# Designing a nanobody against a plasmid stabilization protein

The target is a plasmid stabilization system protein from a mine drainage metagenome, or possibly one domain of it.

Target sequence: MATLRFTAPAREDLRALYAFIAADGPDRARTFAEKIYARCMLLTTHPLAGRARPEFSFVDQGLRSLPVRPIIVFYRYDELLDVVDIVRVVDGRRDLHTLFAD

Starting nanobody, numbered sequentially along the chain: QVQLQESGGGLVQAGGSLRLSCAASGNTSIIVVMGWYRQAPGKEREFVAAIFSSGGTNYADSVKGRFTISRDNAKNTVYLQMNSLKPEDTAVYYCASNFEFYWGQGTQVTVSS

Modelled complex:
Amino acid sequence: MATLRFTAPAREDLRALYAFIAADGPDRARTFAEKIYARCMLLTTHPLAGRARPEFSFVDQGLRSLPVRPIIVFYRYDELLDVVDIVRVVDGRRDLHTLFAD
Amino acid sequence: QVQLQESGGGLVQAGGSLRLSCAASGNTSIIVVMGWYRQAPGKEREFVAAIFSSGGTNYADSVKGRFTISRDNAKNTVYLQMNSLKPEDTAVYYCASNFEFYWGQGTQVTVSS
Repeated sequence: MATLRFTAPAREDLRALYAFIAADGPDRARTFAEKIYARCMLLTTHPLAGRARPEFSFVDQGLRSLPVRPIIVFYRYDELLDVVDIVRVVDGRRDLHTLFAD
Repeated sequence: QVQLQESGGGLVQAGGSLRLSCAASGNTSIIVVMGWYRQAPGKEREFVAAIFSSGGTNYADSVKGRFTISRDNAKNTVYLQMNSLKPEDTAVYYCASNFEFYWGQGTQVTVSS
């Protein structure tokens, strides 16, 4: 069972997403946040379940994505350490190239 | 802001049982999962168990069948019932909310042979 970690940007993404949804409905925000965390937990036993994203390799060579529609969870898996790092948690309907262009 | 306070740690003989508690306070409405991690001397902190607000649970393979996580929503408290304890379960046990976002101070569990 792999170790699950969240990068500082991923934690900020999750805080911002929660705050945005909670403005309209705290229960809806909790339900959706739970869905995201549960999908992240799945990666501890199935670290390769997400889609490889080689088009972003200039930012992160091992980048993979896992959808929780309309959100996409970006992560990497380190096989040597058996670690899943959650890198970003973003709305997949937006232009993803601007997310990684900087 | 969330505060977590662990209790229930101590010294117990191998084969024994112990129940840990973690009480959450502050802005508890943002908590969607609570859980336990542990850190043995010279080792990295490792996942033990988690419980979601929906009631779903997850366990590390090393504790499945021996440990049970549960919650009391009215008290904002999570419990870890630890049965059939082994010396390798000796560690500082940390309560955490939303995985690694908020941490308690830790409680020592020592299992003697």

All structures and outcomes here are computed predictions, with no experiment behind them.

Round 1. The starting design, our first incumbent, receives S54->T + Y59->M + E100->M. In CDR2, S54 hydrogen bonds to target E34 through backbone and side chain, while Y59 grazes target M1. In CDR3, E100 rests against target R5. Predicted affinity falls sharply. The variant has no reliable placement on the target, so we cannot read new contacts or blame any one replacement.

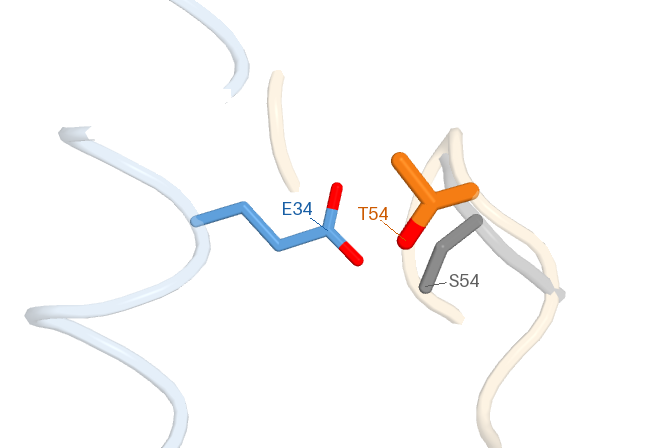
S54->T near target E34, overlaid on the incumbent's pose, with the old side chain gray, the new one orange and target residues blue. The close-ups each come from a single predicted structure, whose polar contacts are dashed; the text counts only contacts that most of the models share.

Round 2. Next comes S29->Y + F99->V + F101->P. The backbone of S29, in CDR1, hydrogen bonds to target Y18 and R30. In CDR3, F99 lies against target L4, F6, Y37 and M41, and F101 against target F6, R11 and L14. The set is predicted to be very harmful, and the binding mode becomes uncertain. Removing both aromatic rings from a largely hydrophobic patch is a plausible cause, though proline may also distort the loop.

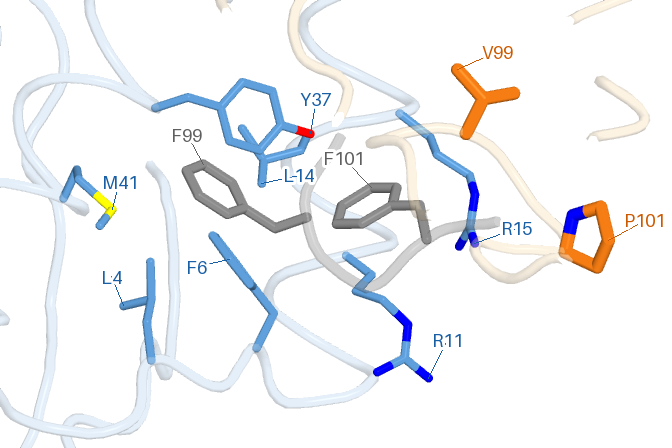
F99->V + F101->P overlaid on the incumbent's pose, with target L4, F6, L14, Y37 and M41.

Round 3. N98->G removes a CDR3 side chain that leans on target Y37. Predicted affinity falls. Glycine hardly reaches that ring, binder V32 loses it too, and binder F99 trades target L4 and M41 for L14. New hydrogen bonds, from the binder's own Y37 to target Y37 and from the binder's S53 backbone to target E34, do not compensate. The asparagine probably helps keep the neighboring packing in place.

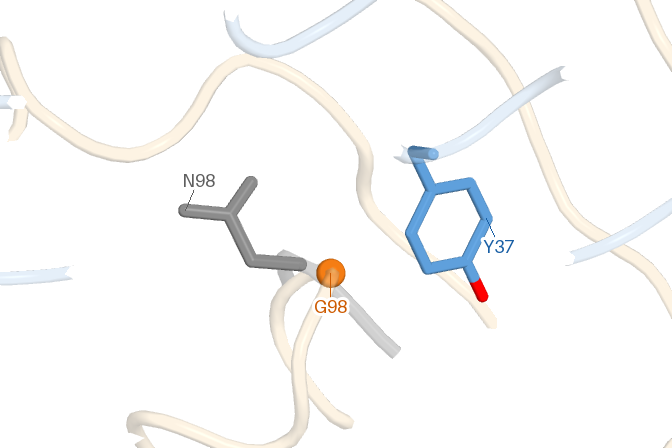
N98->G beside target Y37.

Round 4. Consider V32->G + N98->D + E100->F. In CDR1, V32 sits against the target helix at R30, A33, E34 and Y37; N98 touches target Y37, and E100 target R5. The result is a large drop in predicted affinity, with no dependable model of the complex. Glycine could leave a gap against the helix, but the other replacements also alter charge and bulk in CDR3.

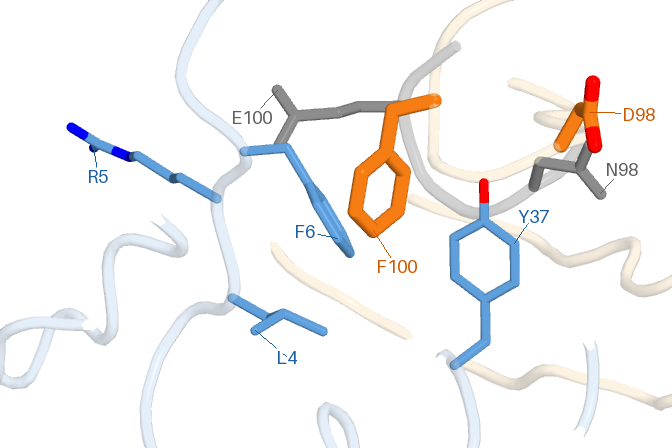
E100->F + N98->D overlaid on the incumbent's pose, near target R5, F6 and Y37.

Round 5. I30->S changes the CDR1 residue lying against target Y18. This is predicted to be strongly harmful. Serine keeps only a marginal contact with the tyrosine, which suggests that the ring needs a sizable nonpolar partner.

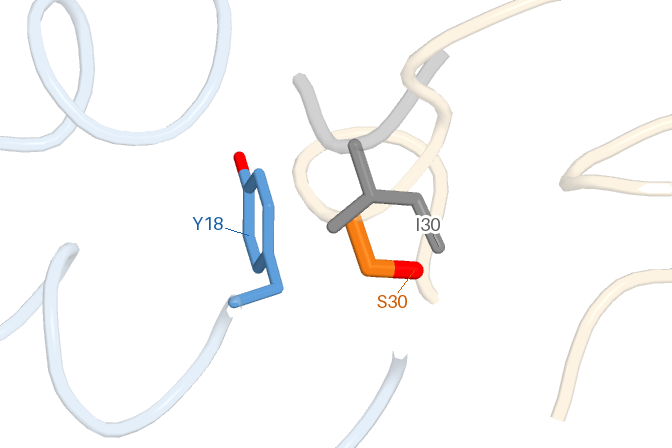
I30->S beside target Y18.

Round 6. The replacements are V32->I + F52->L + F101->Y. V32 meets the target's R30 to Y37 stretch, F52 in CDR2 covers target E34, Y37 and A38, and F101 contacts target F6, R11 and L14. Together they lower predicted affinity. I32 adds target Y18, L52 exchanges target Y37 for M41, and binder D61 hydrogen bonds to the target's M1 backbone. Y101 leaves the old site to touch and hydrogen bond with target R15. The lost aromatic packing may outweigh these gains.

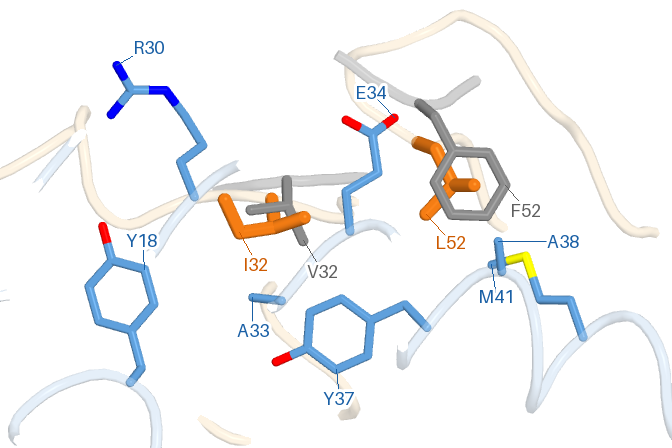
V32->I + F52->L with target Y18, R30, E34, Y37 and M41.

Round 7. F101->Y is now tried alone, adding a hydroxyl to the ring that meets target F6, R11 and L14. Predicted affinity falls steeply, and the nanobody can no longer be placed with confidence. The site may have neither room nor a polar partner for the hydroxyl. Since round 6 suffers less with the same tyrosine, these effects evidently depend on context.

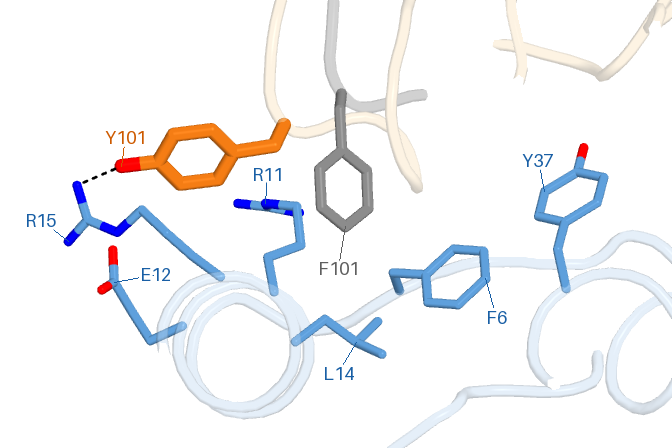
F101->Y with target F6, R11, L14 and R15.

Round 8. F99->W enlarges the ring that sits among target L4, F6, Y37 and M41. The replacement is predicted to be very harmful, leaving no trustworthy pose. Tryptophan is still aromatic and largely hydrophobic, so its size or shape is the likely difficulty in this space between strand and helix.

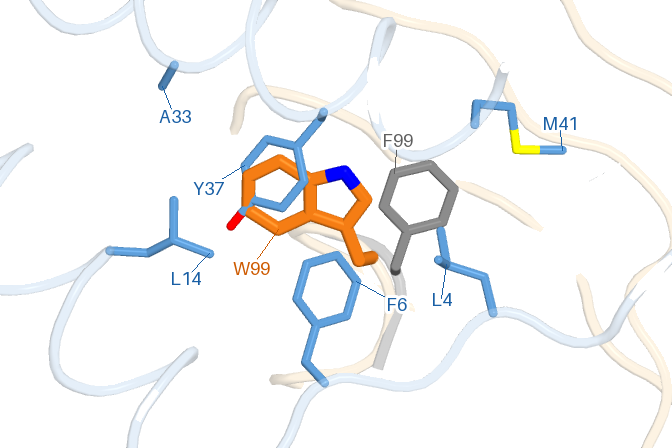
F99->W overlaid on the incumbent's pose, among target L4, F6, Y37 and M41.

Round 9. Here we have V32->I + G56->S + N58->H. V32 contacts target R30, A33, E34 and Y37. In CDR2, G56 has no steady partner and N58 touches target M41. Predicted affinity rises, and this variant becomes the incumbent. I32 and H58 keep their predecessors' partners, and S56 still has none. Larger side chains may fill the same sites more snugly, but the contacts do not show which replacement helps.

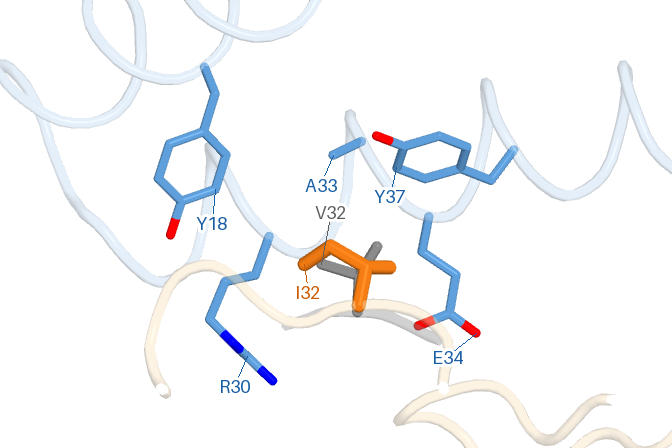
V32->I against target R30, A33, E34 and Y37.

Round 10. The new incumbent receives H58->M + N98->F + F101->L. H58 touches target M41 and N98 target Y37, while F101 now reaches target R15 as well as F6, R11 and L14. A large fall in predicted affinity follows, and the pose is unresolved. Leucine may fill the phenylalanine site poorly, or the new ring at 98 may crowd its neighbors.

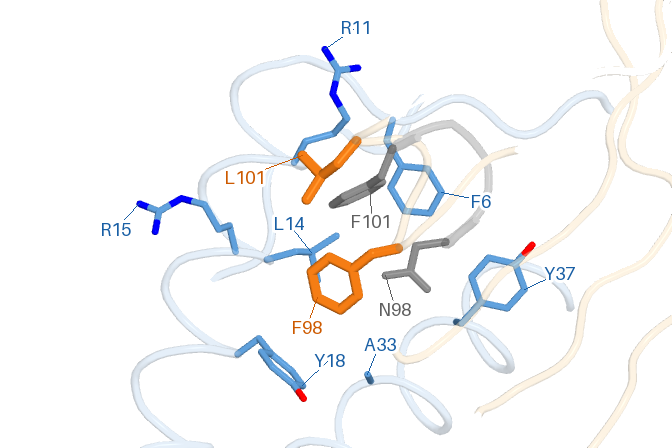
F101->L + N98->F with target F6, R11, L14 and Y37.

Round 11. F52->M + N98->M + F101->Y alters two neighbors of target Y37, along with the ring beside target F6 and L14. The combination is predicted to be highly harmful. Binder M52, M98 and I32 all lose target Y37, the latter two turning to Y18, and Y101 retains only target R11 and R15. Binder A50 picks up target Y37, but binder S29 loses its bond to target R30 and F99 loses target L4. The interface seems to shift into a poorer fit.

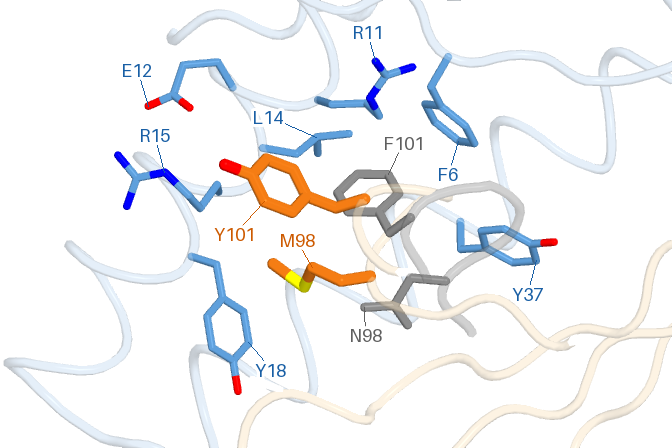
F101->Y + N98->M with target R11, R15, Y18 and Y37.

Round 12. Take F52->L + S54->T + Y102->W. F52 covers target E34, Y37 and A38, S54 hydrogen bonds to target E34, and Y102 in CDR3 brushes target R15. Predicted affinity drops heavily. L52 keeps only target Y37, T54 loses the hydrogen bonds, and W102 remains peripheral. Binder I32 and N98 also leave target Y37. New bonds from binder Y37 and D61 to the backbone of target L4 and M1 apparently cannot offset the loosened hold on the helix.

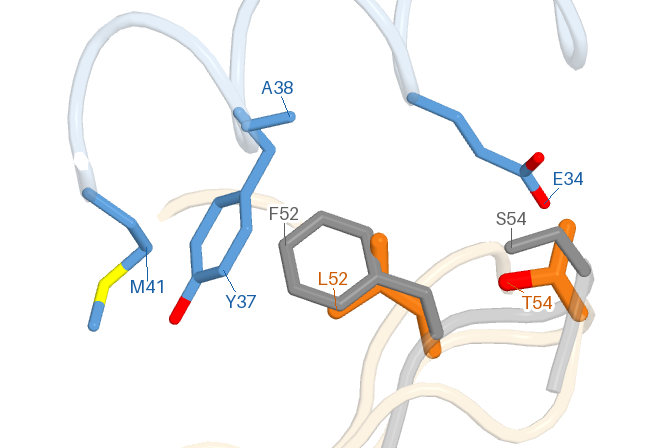
F52->L + S54->T with target E34, Y37, A38 and M41.

Round 13. The set is I31->E + F52->K + E100->L. The backbone of I31, in CDR1, hydrogen bonds to target R30, and F52 covers target E34, Y37 and A38. E100 touches target R5 and now bonds to the target's F6 backbone. The prediction is of severe harm, with no settled binding mode. Although the new charges look complementary to target R30 and E34, lysine gives up a ring's packing and leucine cannot make the side-chain hydrogen bond. Either could contribute.

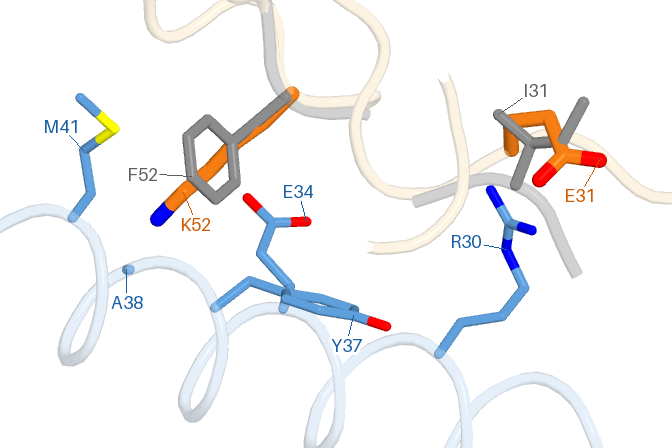
F52->K + I31->E overlaid on the incumbent's pose, near target R30, E34 and Y37.

Round 14. F101->I puts a branched aliphatic group in place of the ring contacting target F6, R11, L14 and R15. Predicted affinity falls a long way, and the placement is unreliable. Read with round 7, this suggests that neither hydrophobicity nor aromaticity alone suffices: the site seems to suit a flat ring without a polar tip.

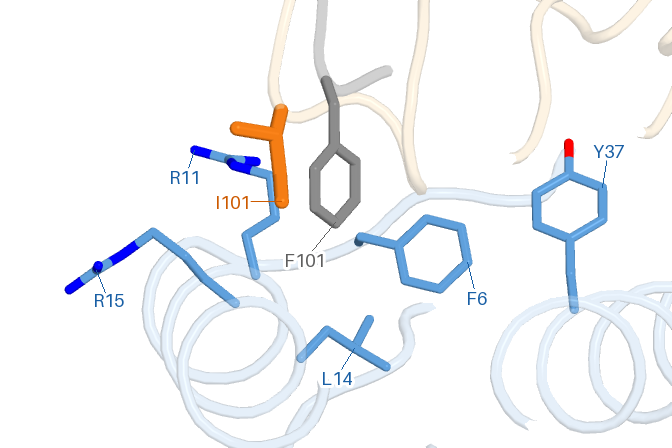
F101->I with target F6, R11, L14 and R15.

Round 15. We turn to I32->R + F52->I + S54->Y. All three original residues contact target E34, with I32 also meeting target R30, A33 and Y37, and F52 target Y37 and A38. The change is predicted to be very harmful and yields no convincing complex. Arginine brings a long, charged group near target R30, and tyrosine may be too bulky for serine's place, but their effects cannot be separated from the loss of F52.

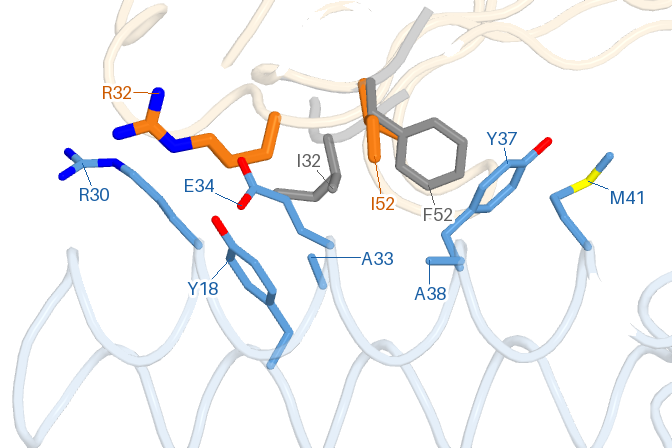
I32->R + F52->I with target R30, A33, E34, Y37 and A38.

Round 16. V33->I adds one methylene to a CDR1 residue that touches target Y37 in the incumbent. Predicted affinity falls markedly. Isoleucine still touches that tyrosine, so the contacts do not explain the loss; crowding is one possibility.

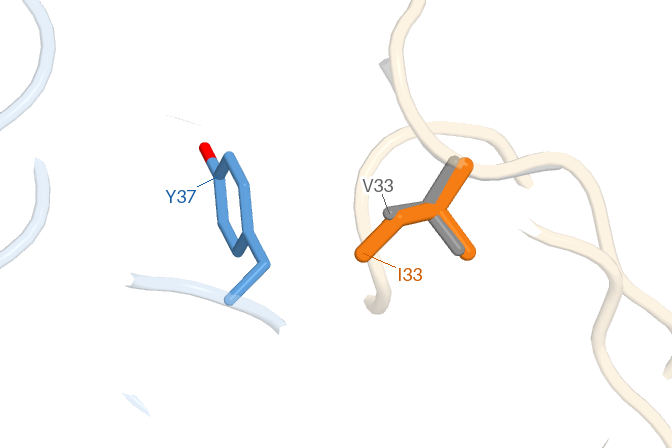
V33->I beside target Y37.

Round 17. E100->D shortens the acidic side chain that rests on target R5 and hydrogen bonds to the target's F6 backbone. This is predicted to be helpful, and the variant takes over as incumbent. D100 keeps the hydrogen bond and lies against target F6 instead of R5, while binder F101 exchanges target R15 for Y37. The shorter side chain may draw CDR3 closer to these aromatic residues.

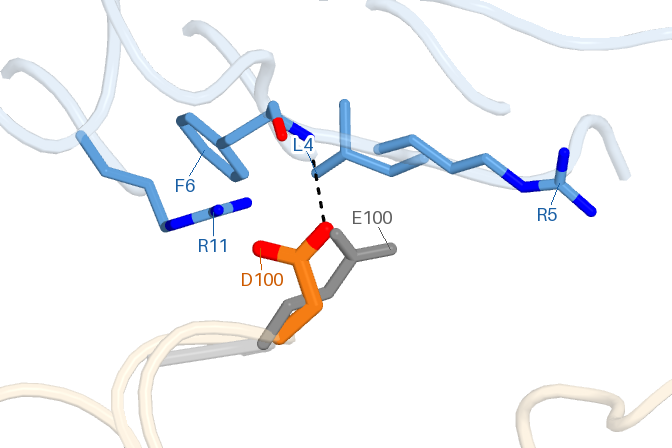
E100->D with target L4, R5, F6 and R11.

Round 18. On this incumbent we try I32->V + S53->T + S54->D. I32 lies against target R30, A33, E34 and Y37, and both CDR2 serines hydrogen bond to target E34. There is a steep fall in predicted affinity. T53 keeps its bond, but D54 sets a negative charge beside target E34, making repulsion a likely contributor. V32 also loses target A33, and binder V33 loses target Y37. A new salt bridge from binder D100 to target R11 does not make up the difference.

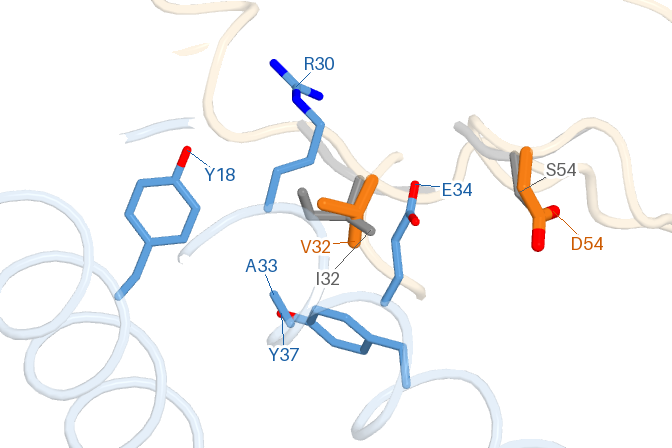
I32->V + S54->D with target R30, A33, E34 and Y37.

Round 19. I32->G strips away the side chain facing target R30, A33, E34 and Y37. It is predicted to do great harm. Glycine only skims target R30 and E34, and the losses spread: binder F52 leaves target M41, D100 no longer lies against target F6, and F101 leaves target Y37. The D100 salt bridge appears again, along with a bond from the binder's I30 backbone to target Y18. Nonpolar bulk at 32 thus appears to support packing across the interface.

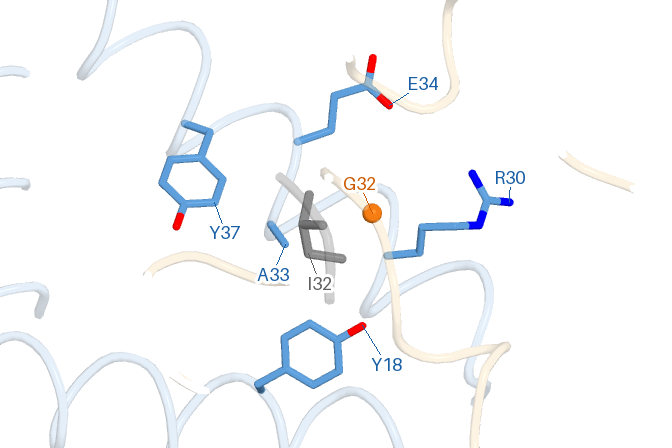
I32->G with target Y18, R30, A33, E34 and Y37.

The best design overall is the incumbent from round 17, carrying V32->I + G56->S + N58->H + E100->D. Its interface is modelled with confidence, and its predicted affinity is far above that of the start.

Final sequence: QVQLQESGGGLVQAGGSLRLSCAASGNTSIIIVMGWYRQAPGKEREFVAAIFSSGSTHYADSVKGRFTISRDNAKNTVYLQMNSLKPEDTAVYYCASNFDFYWGQGTQVTVSS

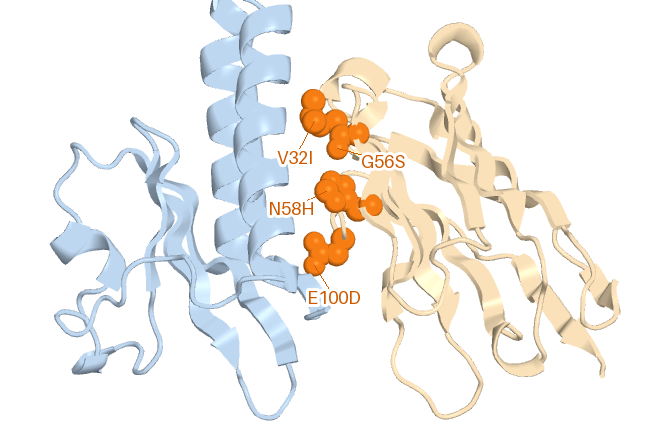
The final complex, with the target pale blue, the binder pale orange and side chains that differ from the start as orange spheres.

For this target, the predictions favor closely fitted nonpolar packing around its Y37, F6 and M41. On the binder, that means phenylalanine at 99 and 101 and probably at 52, although 52 is never changed alone. CDR1 does best with isoleucine at 30 against target Y18, isoleucine or valine at 32 against the helix, and valine at 33. N98 flanks target Y37, while H58 and framework F47 cover target M41.

The favored polar contacts are specific. The binder's backbone at 29 and 31 bonds to target R30, with 29 also reaching Y18. Serines at 53 and 54 bond to target E34, and a short acid at 100 meets the target's F6 backbone.

The predictions argue against glycine at binder positions 32 and 98, serine at 30, extra bulk at 33 or 99, tyrosine or isoleucine at 101, and probably a negative charge next to target E34. They also discourage trading established packing for a new hydrogen bond or salt bridge.